# A minibinder along a strand edge of CcmA

A phenylalanine sits at the centre of this site on CcmA, a cell-shape protein from Spirochaetaceae. Other nonpolar side chains gather around it, with acidic residues on the flanks and a strand edge available for backbone pairing.

The target, possibly one domain of the full protein: MSDLRVRNIDEDEIDTVLGEDVEFQGDISFDNLVLIKGQVNGQLHSTSDVFISPTARVHAELDAQVISVKGSVQGDIRALRRLELFSTSSISGSIQTPDMIMQSGARFNGSCRMDVDSDMDIRSKGE

The starting minibinder: DPRRVRIENLSEDSNLIVFLSYEYLKRRYGVKSEEEAIEYGRRYVEYLRSVGIKFEGYKVRIQ

Predicted complex (target, then binder):
């Protein structure tokens, strides 16, 4: 059963899985839903959503539409639509997102900006 | 400038390194050589590419 403003997705149905015992280092982008179970270092760029499992350790610059975190993230996070911090999550670094849901037990150390990026993006592109 | 296309750029088109543990692959999947481990890693990464992961190139490292 989903809470208000929290998308309830069955992670078992996500086809693109970055495996638990695998370490990725470098730059990855994608347009589909991705579930991260392993270690990622570098940069992750998505036009879609990212799910970070409890086993995941992400040390990256991360941007996506919706970012759902149950594991560990260190770095700069830009969730263009929403950041969801589950009770098992641990975040260290900077967050930029217009919308954030944080469950009791989630840990965050750093800074957060909740600006409306669309106006800034439009002004930059229109010039 | 075409004459300055460097060989390292062609060999450095890989912007992703995927590290796999030989001991884990041996224990979990019965891999019997480094060559088999590398092949497992390549098949895994190509599967990821087929389901939508994008990168300019990759290398598999067995550790």

Every structure here comes from prediction, and every effect on binding is presumably a fair guess, but none has been measured.

The binder lays its second strand against the target, with Ile17 and Phe19 making backbone hydrogen bonds to target Gln25 and Glu23. Binder Leu16, Val18, Tyr44 and Leu48 surround the central phenylalanine, target Phe24. The binder's first helix reaches target Asp21, while its second helix and the following loop cover the region around target Thr16 and Phe30.

Each mutant carries several swaps in the binder and is compared with the parent sequence, the best design up to that point.

## The paired strand and the second helix

With p.Ile17Lys + p.Val18Ile + p.Val51Met, computed binding goes down. In the parent, Ile17 pairs with target Gln25, Val18 rests against target Phe24, and Val51 lies on target Thr16. The mutant has no reliable placement, so its contacts cannot be read. Larger side chains may fit poorly where the two valines were, but that is only an inference.

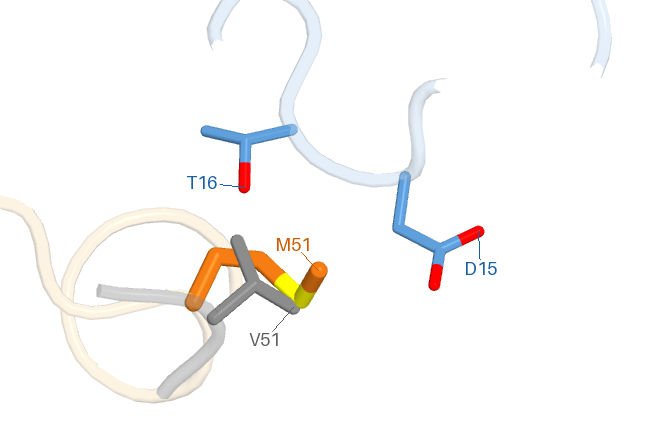
The p.Val51Met swap beside target Asp15 and Thr16, with the old side chain gray, the new one orange and target residues blue. These views use one predicted model apiece and draw its polar contacts as dashes; the text counts only contacts that most of the models share.

The mutant p.Leu16Val + p.Tyr47Trp is predicted to bind worse. Leu16 bridges target Phe24 and Ile28, and Tyr47 hydrogen-bonds to the backbone of target Asp15. Valine has less reach, and tryptophan lacks the hydroxyl. With the new complex uncertain, either could be responsible.

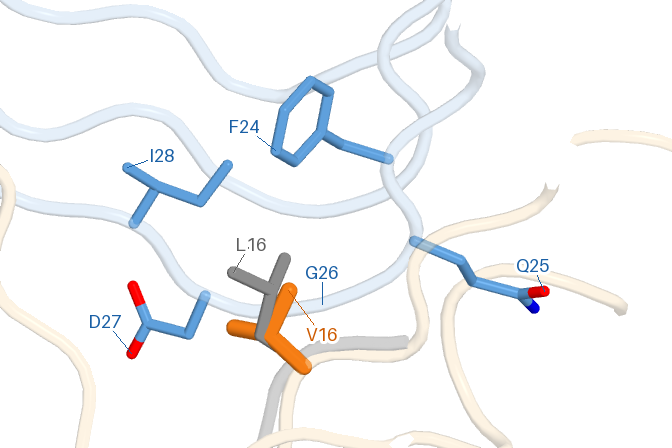
The p.Leu16Val swap near target Phe24 and Ile28.

For p.Phe19Arg + p.Tyr44Asn, the modelled interaction gets much weaker. Phe19 lies against target Glu23, while Tyr44 covers target Val22 and Phe24 and hydrogen-bonds to the backbone of target Val17 and Gly19. Arginine might seem a natural partner for the glutamate, but no trustworthy complex emerges to show such a pairing. Giving up both aromatic rings together may be the cost.

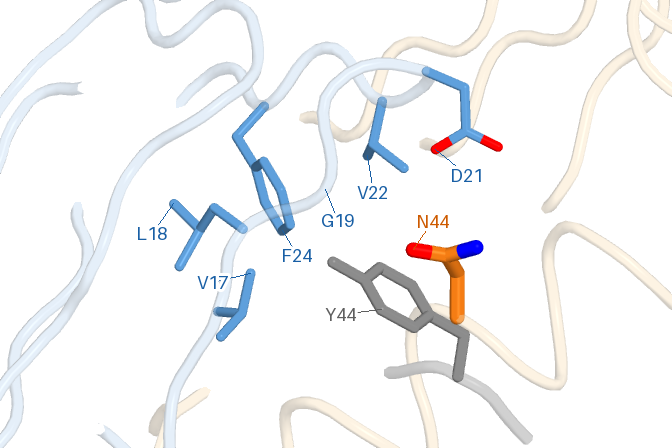
The p.Tyr44Asn swap among target Val17, Gly19, Val22 and Phe24.

The combination p.Asn15Ile + p.Tyr44Trp + p.Lys54Arg is computed to be very unfavorable. The parent's Asn15 and Lys54 make backbone bonds to target Asp27 and Ser29, and Lys54 also forms a salt bridge with target Asp31. Arginine keeps that charge, so I would look first at the lost amide at 15 or the bulkier ring at 44, although the docking is too uncertain to check.

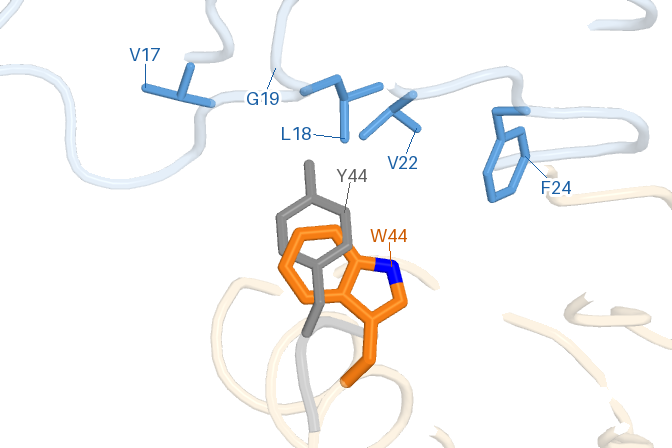
The p.Tyr44Trp swap near target Val17, Gly19, Val22 and Phe24.

With p.Tyr44Lys + p.Val51Asp, computed binding stays about level, and the parent is kept. Lys44 only brushes target Asp21 and Val22, giving up the tyrosine's packing and hydrogen bonds. Asp51 still lies on target Thr16 and hydrogen-bonds to it.

Elsewhere, binder Arg4 gains a salt bridge to target Glu23, and binder Asn15 trades its backbone pairing with target Asp27 for another hydrogen bond to that residue and contact with target Gly26. Binder Leu48 and Ile53 lose some packing. The gains may offset the losses, and Tyr44 appears replaceable in at least this setting.

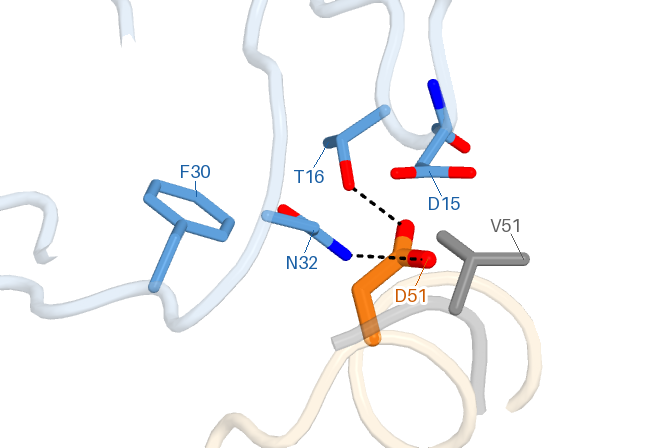
The p.Val51Asp swap near target Thr16, Phe30 and Asn32.

Predicted binding falls sharply for p.Ile17Leu + p.Tyr44Pro + p.Val51Tyr, and the binder finds no dependable position. Proline at 44 lacks the amide hydrogen needed within a helix, so it may distort the fold as well as remove the contacts with target Val22 and Phe24. Tyrosine is also far larger than the valine that lay against target Thr16.

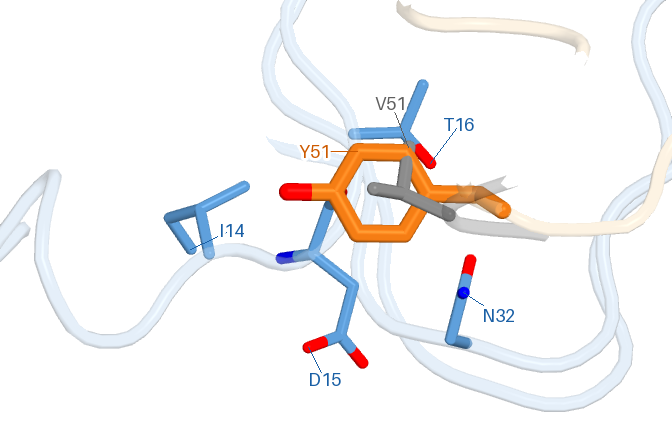
The p.Val51Tyr swap beside target Asp15, Thr16 and Asn32.

The mutant p.Asn15Leu + p.Ile17Val + p.Val18Asp is predicted to bind far worse. These positions line the pairing with target Gln25 and Asp27, and Val18 faces target Phe24. Burying a carboxylate against that ring would be expensive. It is a plausible cause, though the other swaps may contribute and there is no firm structure to consult.

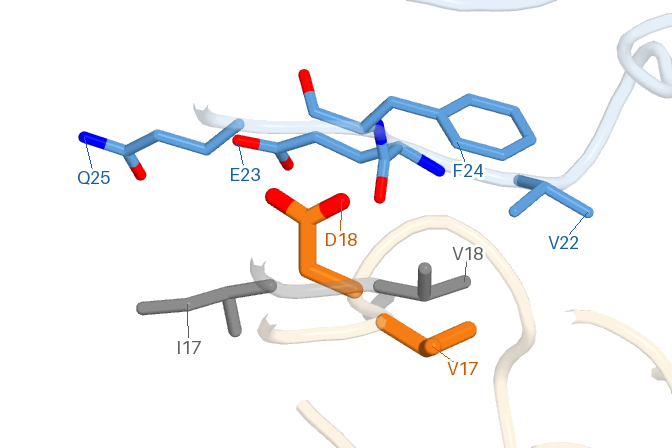
The p.Val18Asp and p.Ile17Val swaps, laid onto the parent's pose beside target Val22, Glu23, Phe24 and Gln25.

For p.Leu16Phe + p.Tyr47Gly, the modelled interaction gets weaker, and the binding geometry is unresolved. Glycine removes the side chain that reached target Asp15 and tends to loosen a helix. Phenylalanine may not fit leucine's place against target Phe24 and Ile28. Both a smaller and a larger residue at 16 have now accompanied a loss, each time with a swap at 47.

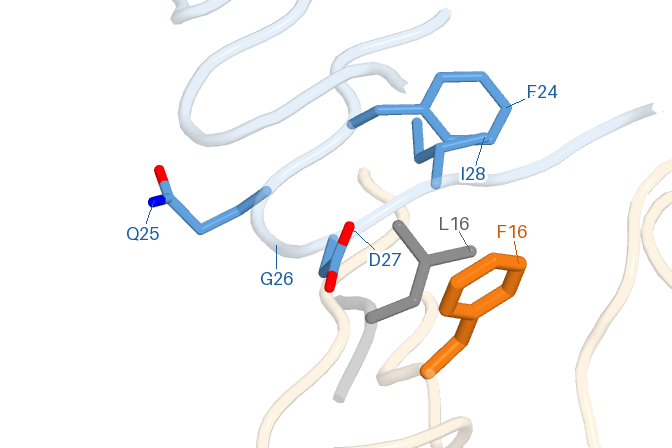
The p.Leu16Phe swap near target Phe24 and Ile28.

## The helices and the flanking loops

With p.Tyr24Ser + p.Tyr47Trp, computed binding goes up substantially. Ser24 keeps the hydrogen bond and close contact with target Asp21 using a much smaller side chain. Trp47 gives up the bond to the target Asp15 backbone and only grazes target Asp15, Thr16 and Val17. Binder Lys54 gains packing against target Ser29, while binder Ile53 loses it against target Leu18.

These modest shifts do not explain so large a gain, and neither swap can take sole credit. Tryptophan at 47 is evidently acceptable here, which casts more suspicion on Val16 in the earlier pairing. Both swaps pass into the new parent sequence.

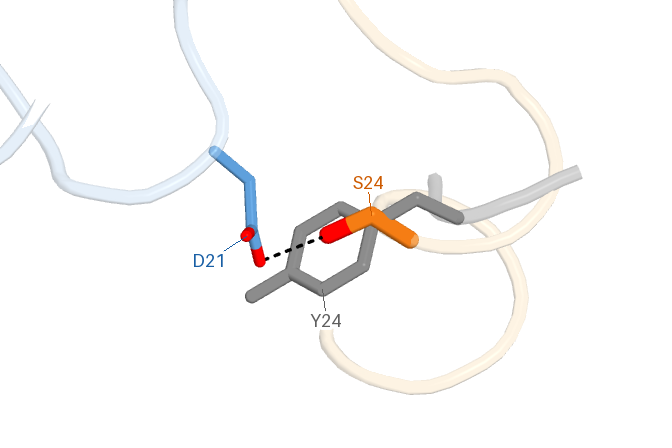
The p.Tyr24Ser swap beside target Asp21.

The set p.Arg27Lys + p.Arg28His + p.Lys54Pro is computed to be strongly unfavorable. In the parent, Arg27 skims target Asp21 and Arg28 forms a salt bridge with it, which a shorter, mostly neutral histidine would struggle to keep. Proline at 54 can neither donate a backbone hydrogen bond toward target Ser29 nor pair with target Asp31. These are inferences, since the mutant cannot be placed with confidence.

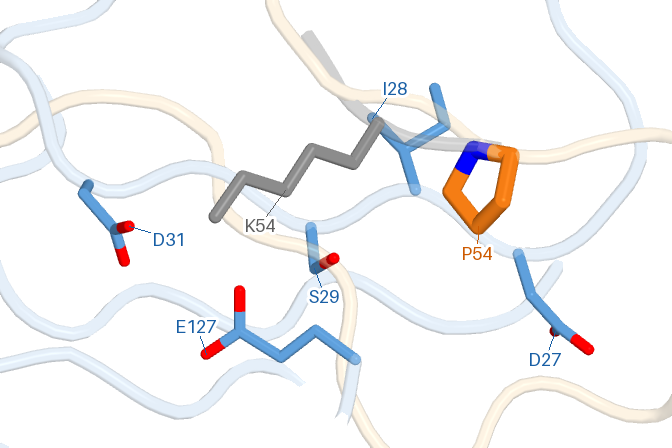
The p.Lys54Pro swap, laid onto the parent's pose near target Ser29 and Asp31.

The modelled interaction gets far weaker with p.Arg3Lys + p.Asn9Leu + p.Asn15Leu. Neither Arg3 nor Asn9 has a persistent target contact; Lys3 just reaches target Gln39, and Leu9 stays unengaged. The clearest change is at 15, where asparagine's hydrogen bonds to the target Asp27 backbone give way to a leucine glancing off target Gln25 and Gly26. Binder Ser24 also loses its bond to target Asp21. The loop at 15 probably benefits from the amide, though effects on the binder's own fold remain possible.

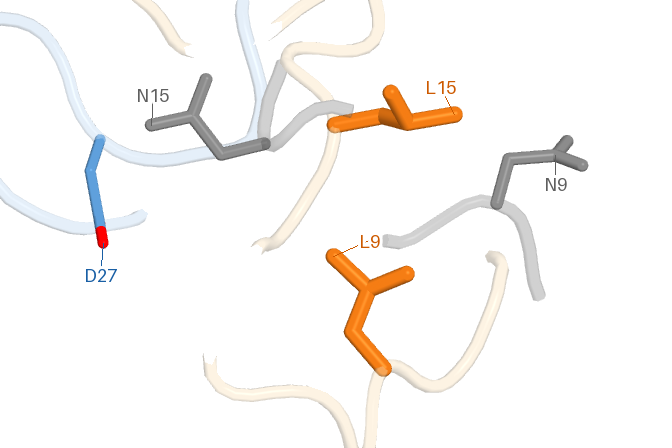
The p.Asn15Leu and p.Asn9Leu swaps, shown with target Asp27.

The mutant p.Arg3Asp + p.Tyr44Phe is predicted to bind much worse and yields no credible docking. Phenylalanine lacks the hydroxyl that reaches the backbone of target Val17 and Gly19, but Lys44 lost those bonds without an overall penalty, so that explanation is incomplete. The charge reversal at 3 could matter against an acidic target, even without a direct contact.

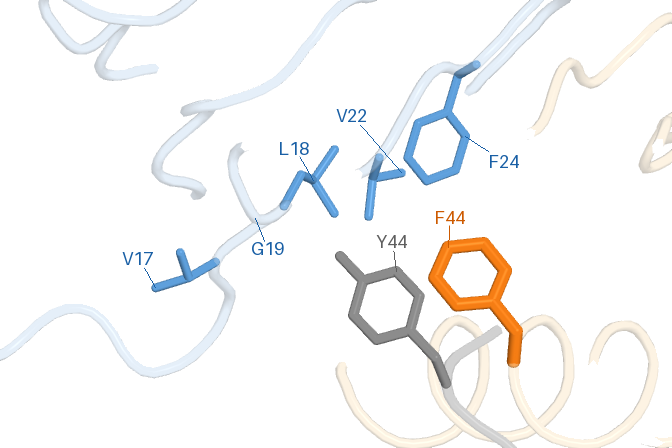
The p.Tyr44Phe swap near target Val17, Gly19, Val22 and Phe24.

## The sheet and its neighboring side chains

For p.Arg6Tyr + p.Phe19Tyr + p.Phe55Trp, computed binding goes up. Tyr19 keeps the backbone pairing and packing with target Glu23. Tyr6 and Trp55 make no lasting target contact, where their predecessors lightly touched target Gln25 and Asp27, respectively.

The interface also shifts elsewhere. Binder Arg4 forms a salt bridge with target Glu23, and binder Asn15 exchanges its backbone pairing with target Asp27 for other hydrogen bonding to that residue and packing on target Gly26. Binder Tyr44 loses its bonds to the target backbone. Similar shifts accompanied the neutral Lys44 mutant, so they do not by themselves explain the gain. All three swaps are carried into the parent sequence.

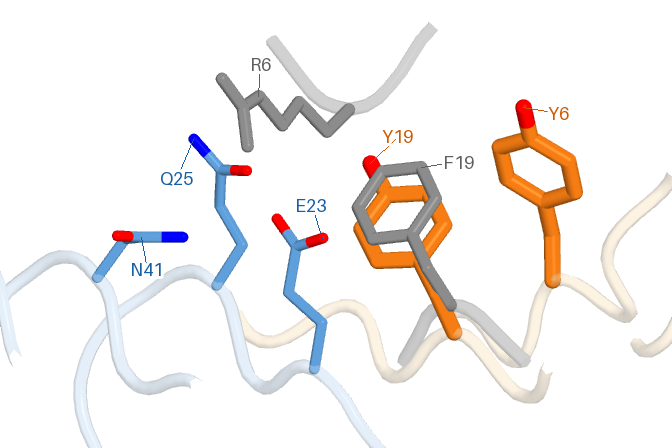
The p.Phe19Tyr and p.Arg6Tyr swaps near target Glu23, Gln25 and Asn41.

The pair p.Leu20Tyr + p.Ile53Met lowers predicted binding steeply. Leu20 sits against target Val22 and Ile53 against target Phe30, both compact hydrocarbon contacts. A bulky phenol and a flexible methionine may fit less well, but the mutant's placement is too doubtful to separate their effects.

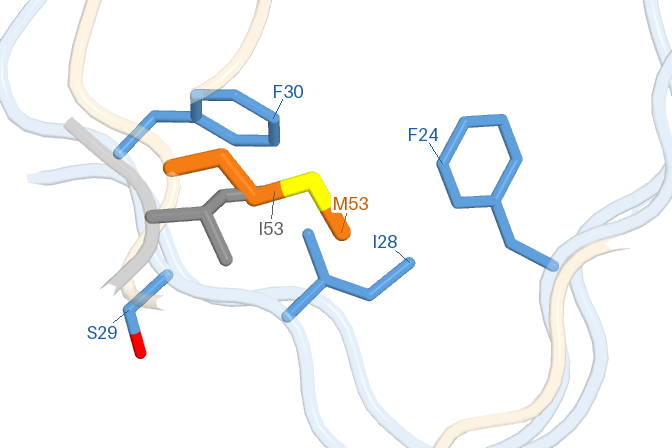
The p.Ile53Met swap near target Phe24, Ile28 and Phe30.

With p.Asn15Leu + p.Ser24Ile + p.Leu48Phe, the modelled interaction gets much weaker, and no settled complex appears. The first two swaps remove polar side chains that hydrogen-bond to target Asp27 and Asp21, putting hydrocarbon beside carboxylates. The third enlarges a residue already touching target Phe24. Any of these could contribute.

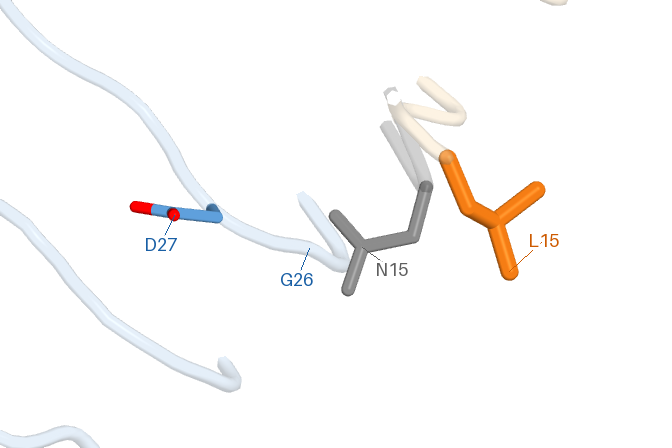
The p.Asn15Leu swap beside target Gly26 and Asp27.

The mutant p.Asn15Ser + p.Ile17Leu + p.Trp47Gln is computed to be highly unfavorable. By now the parent's Trp47 lies across target Thr16, Val17 and Leu18, a surface glutamine would cover less well. Serine at 15 is polar but may be too short to reproduce the bonds to target Asp27, and leucine at 17 favors a strand less than isoleucine does. The structure is too uncertain to test these ideas.

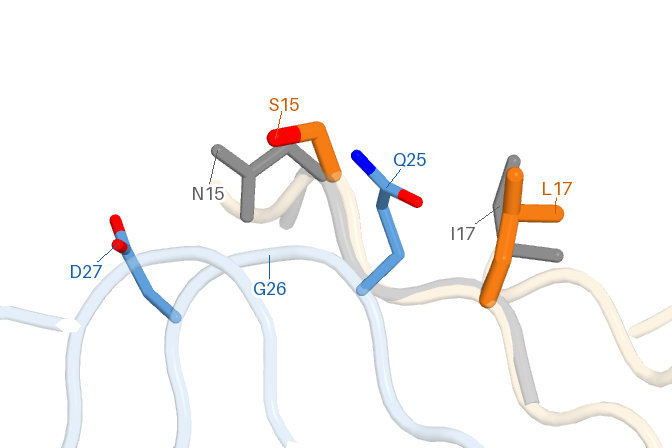
The p.Asn15Ser and p.Ile17Leu swaps along target Gln25, Gly26 and Asp27.

Computed binding drops a long way with p.Arg4Lys + p.Asn15His + p.Ile17Leu. Lys4 preserves the salt bridge to target Glu23, and Leu17 preserves the backbone bond to target Gln25. His15, however, loses the hydrogen bonds to target Asp27 and makes only slight contact with target Gln25 and Gly26. That points toward position 15, where asparagine's particular shape may matter as much as its polarity.

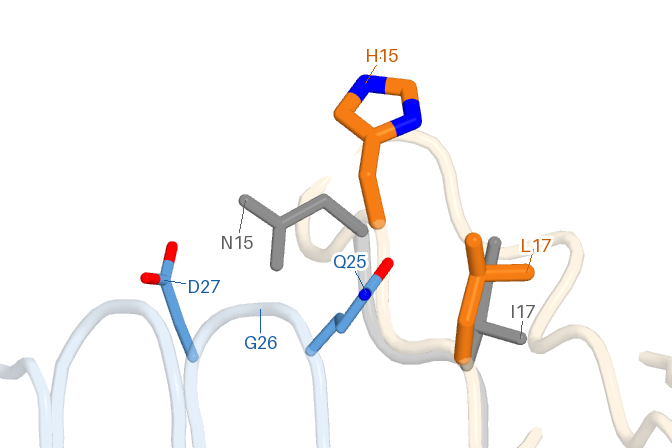
The p.Asn15His and p.Ile17Leu swaps along target Gln25, Gly26 and Asp27.

The mutant p.Arg4Asn + p.Leu16Val + p.Val18Thr is predicted to bind far worse, with no well-defined docking. Asparagine cannot make Arg4's salt bridge to target Glu23. Val16 shortens one side chain facing target Phe24 and Thr18 makes another more polar, so the nonpolar centre probably suffers too.

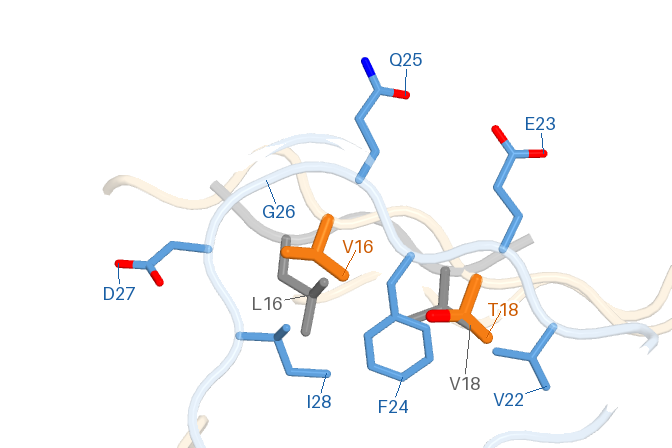
The p.Leu16Val and p.Val18Thr swaps near target Phe24 and Ile28.

## The interface as a whole

The best design carries p.Arg6Tyr + p.Phe19Tyr + p.Tyr24Ser + p.Tyr47Trp + p.Phe55Trp. It is predicted to bind far better than the start, and its interface is modelled with confidence.

Its sequence: DPRRVYIENLSEDSNLIVYLSYESLKRRYGVKSEEEAIEYGRRYVEWLRSVGIKWEGYKVRIQ

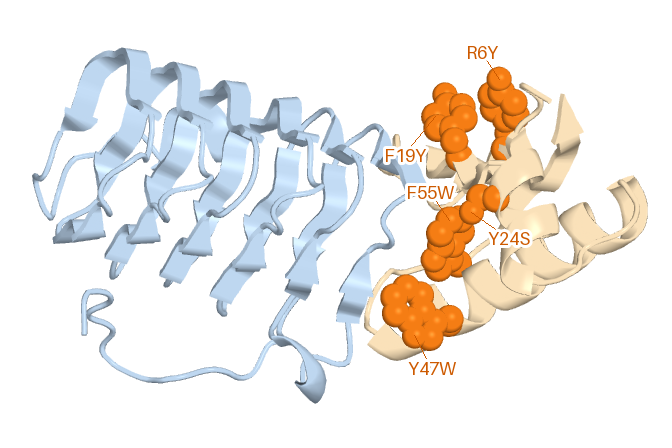
The whole final complex, with the target pale blue, the binder pale orange and the side chains that differ from the start as orange spheres.

The predictions favor a binder strand paired with target Glu23 and Gln25, with isoleucine at binder position 17 and an aromatic residue at 19. Around target Phe24 they favor the aliphatic side chains of binder Leu16, Val18 and Leu48. Binder Leu20 and Tyr44 cover target Val22, binder Ile53 meets target Phe30, and binder Trp47 and Val51 cover the stretch around target Thr16. Positions 44 and 51 show some latitude, having accepted lysine and aspartate together.

At the acidic rim, the favored partners are binder Asn15 for target Asp27, Ser24 for target Asp21, Arg4 for target Glu23, and Arg28 for target Glu20 and Asp21. Asn15 is the most consistent lesson, since every mutant that replaces it has much weaker computed binding.

No swap was tested alone, so these preferences remain inferences. On that footing, the predictions argue against replacing Asn15, resizing or adding polarity to binder positions 16 and 18, putting proline into the second helix or the loop after it, and removing positive charge near the target's carboxylates.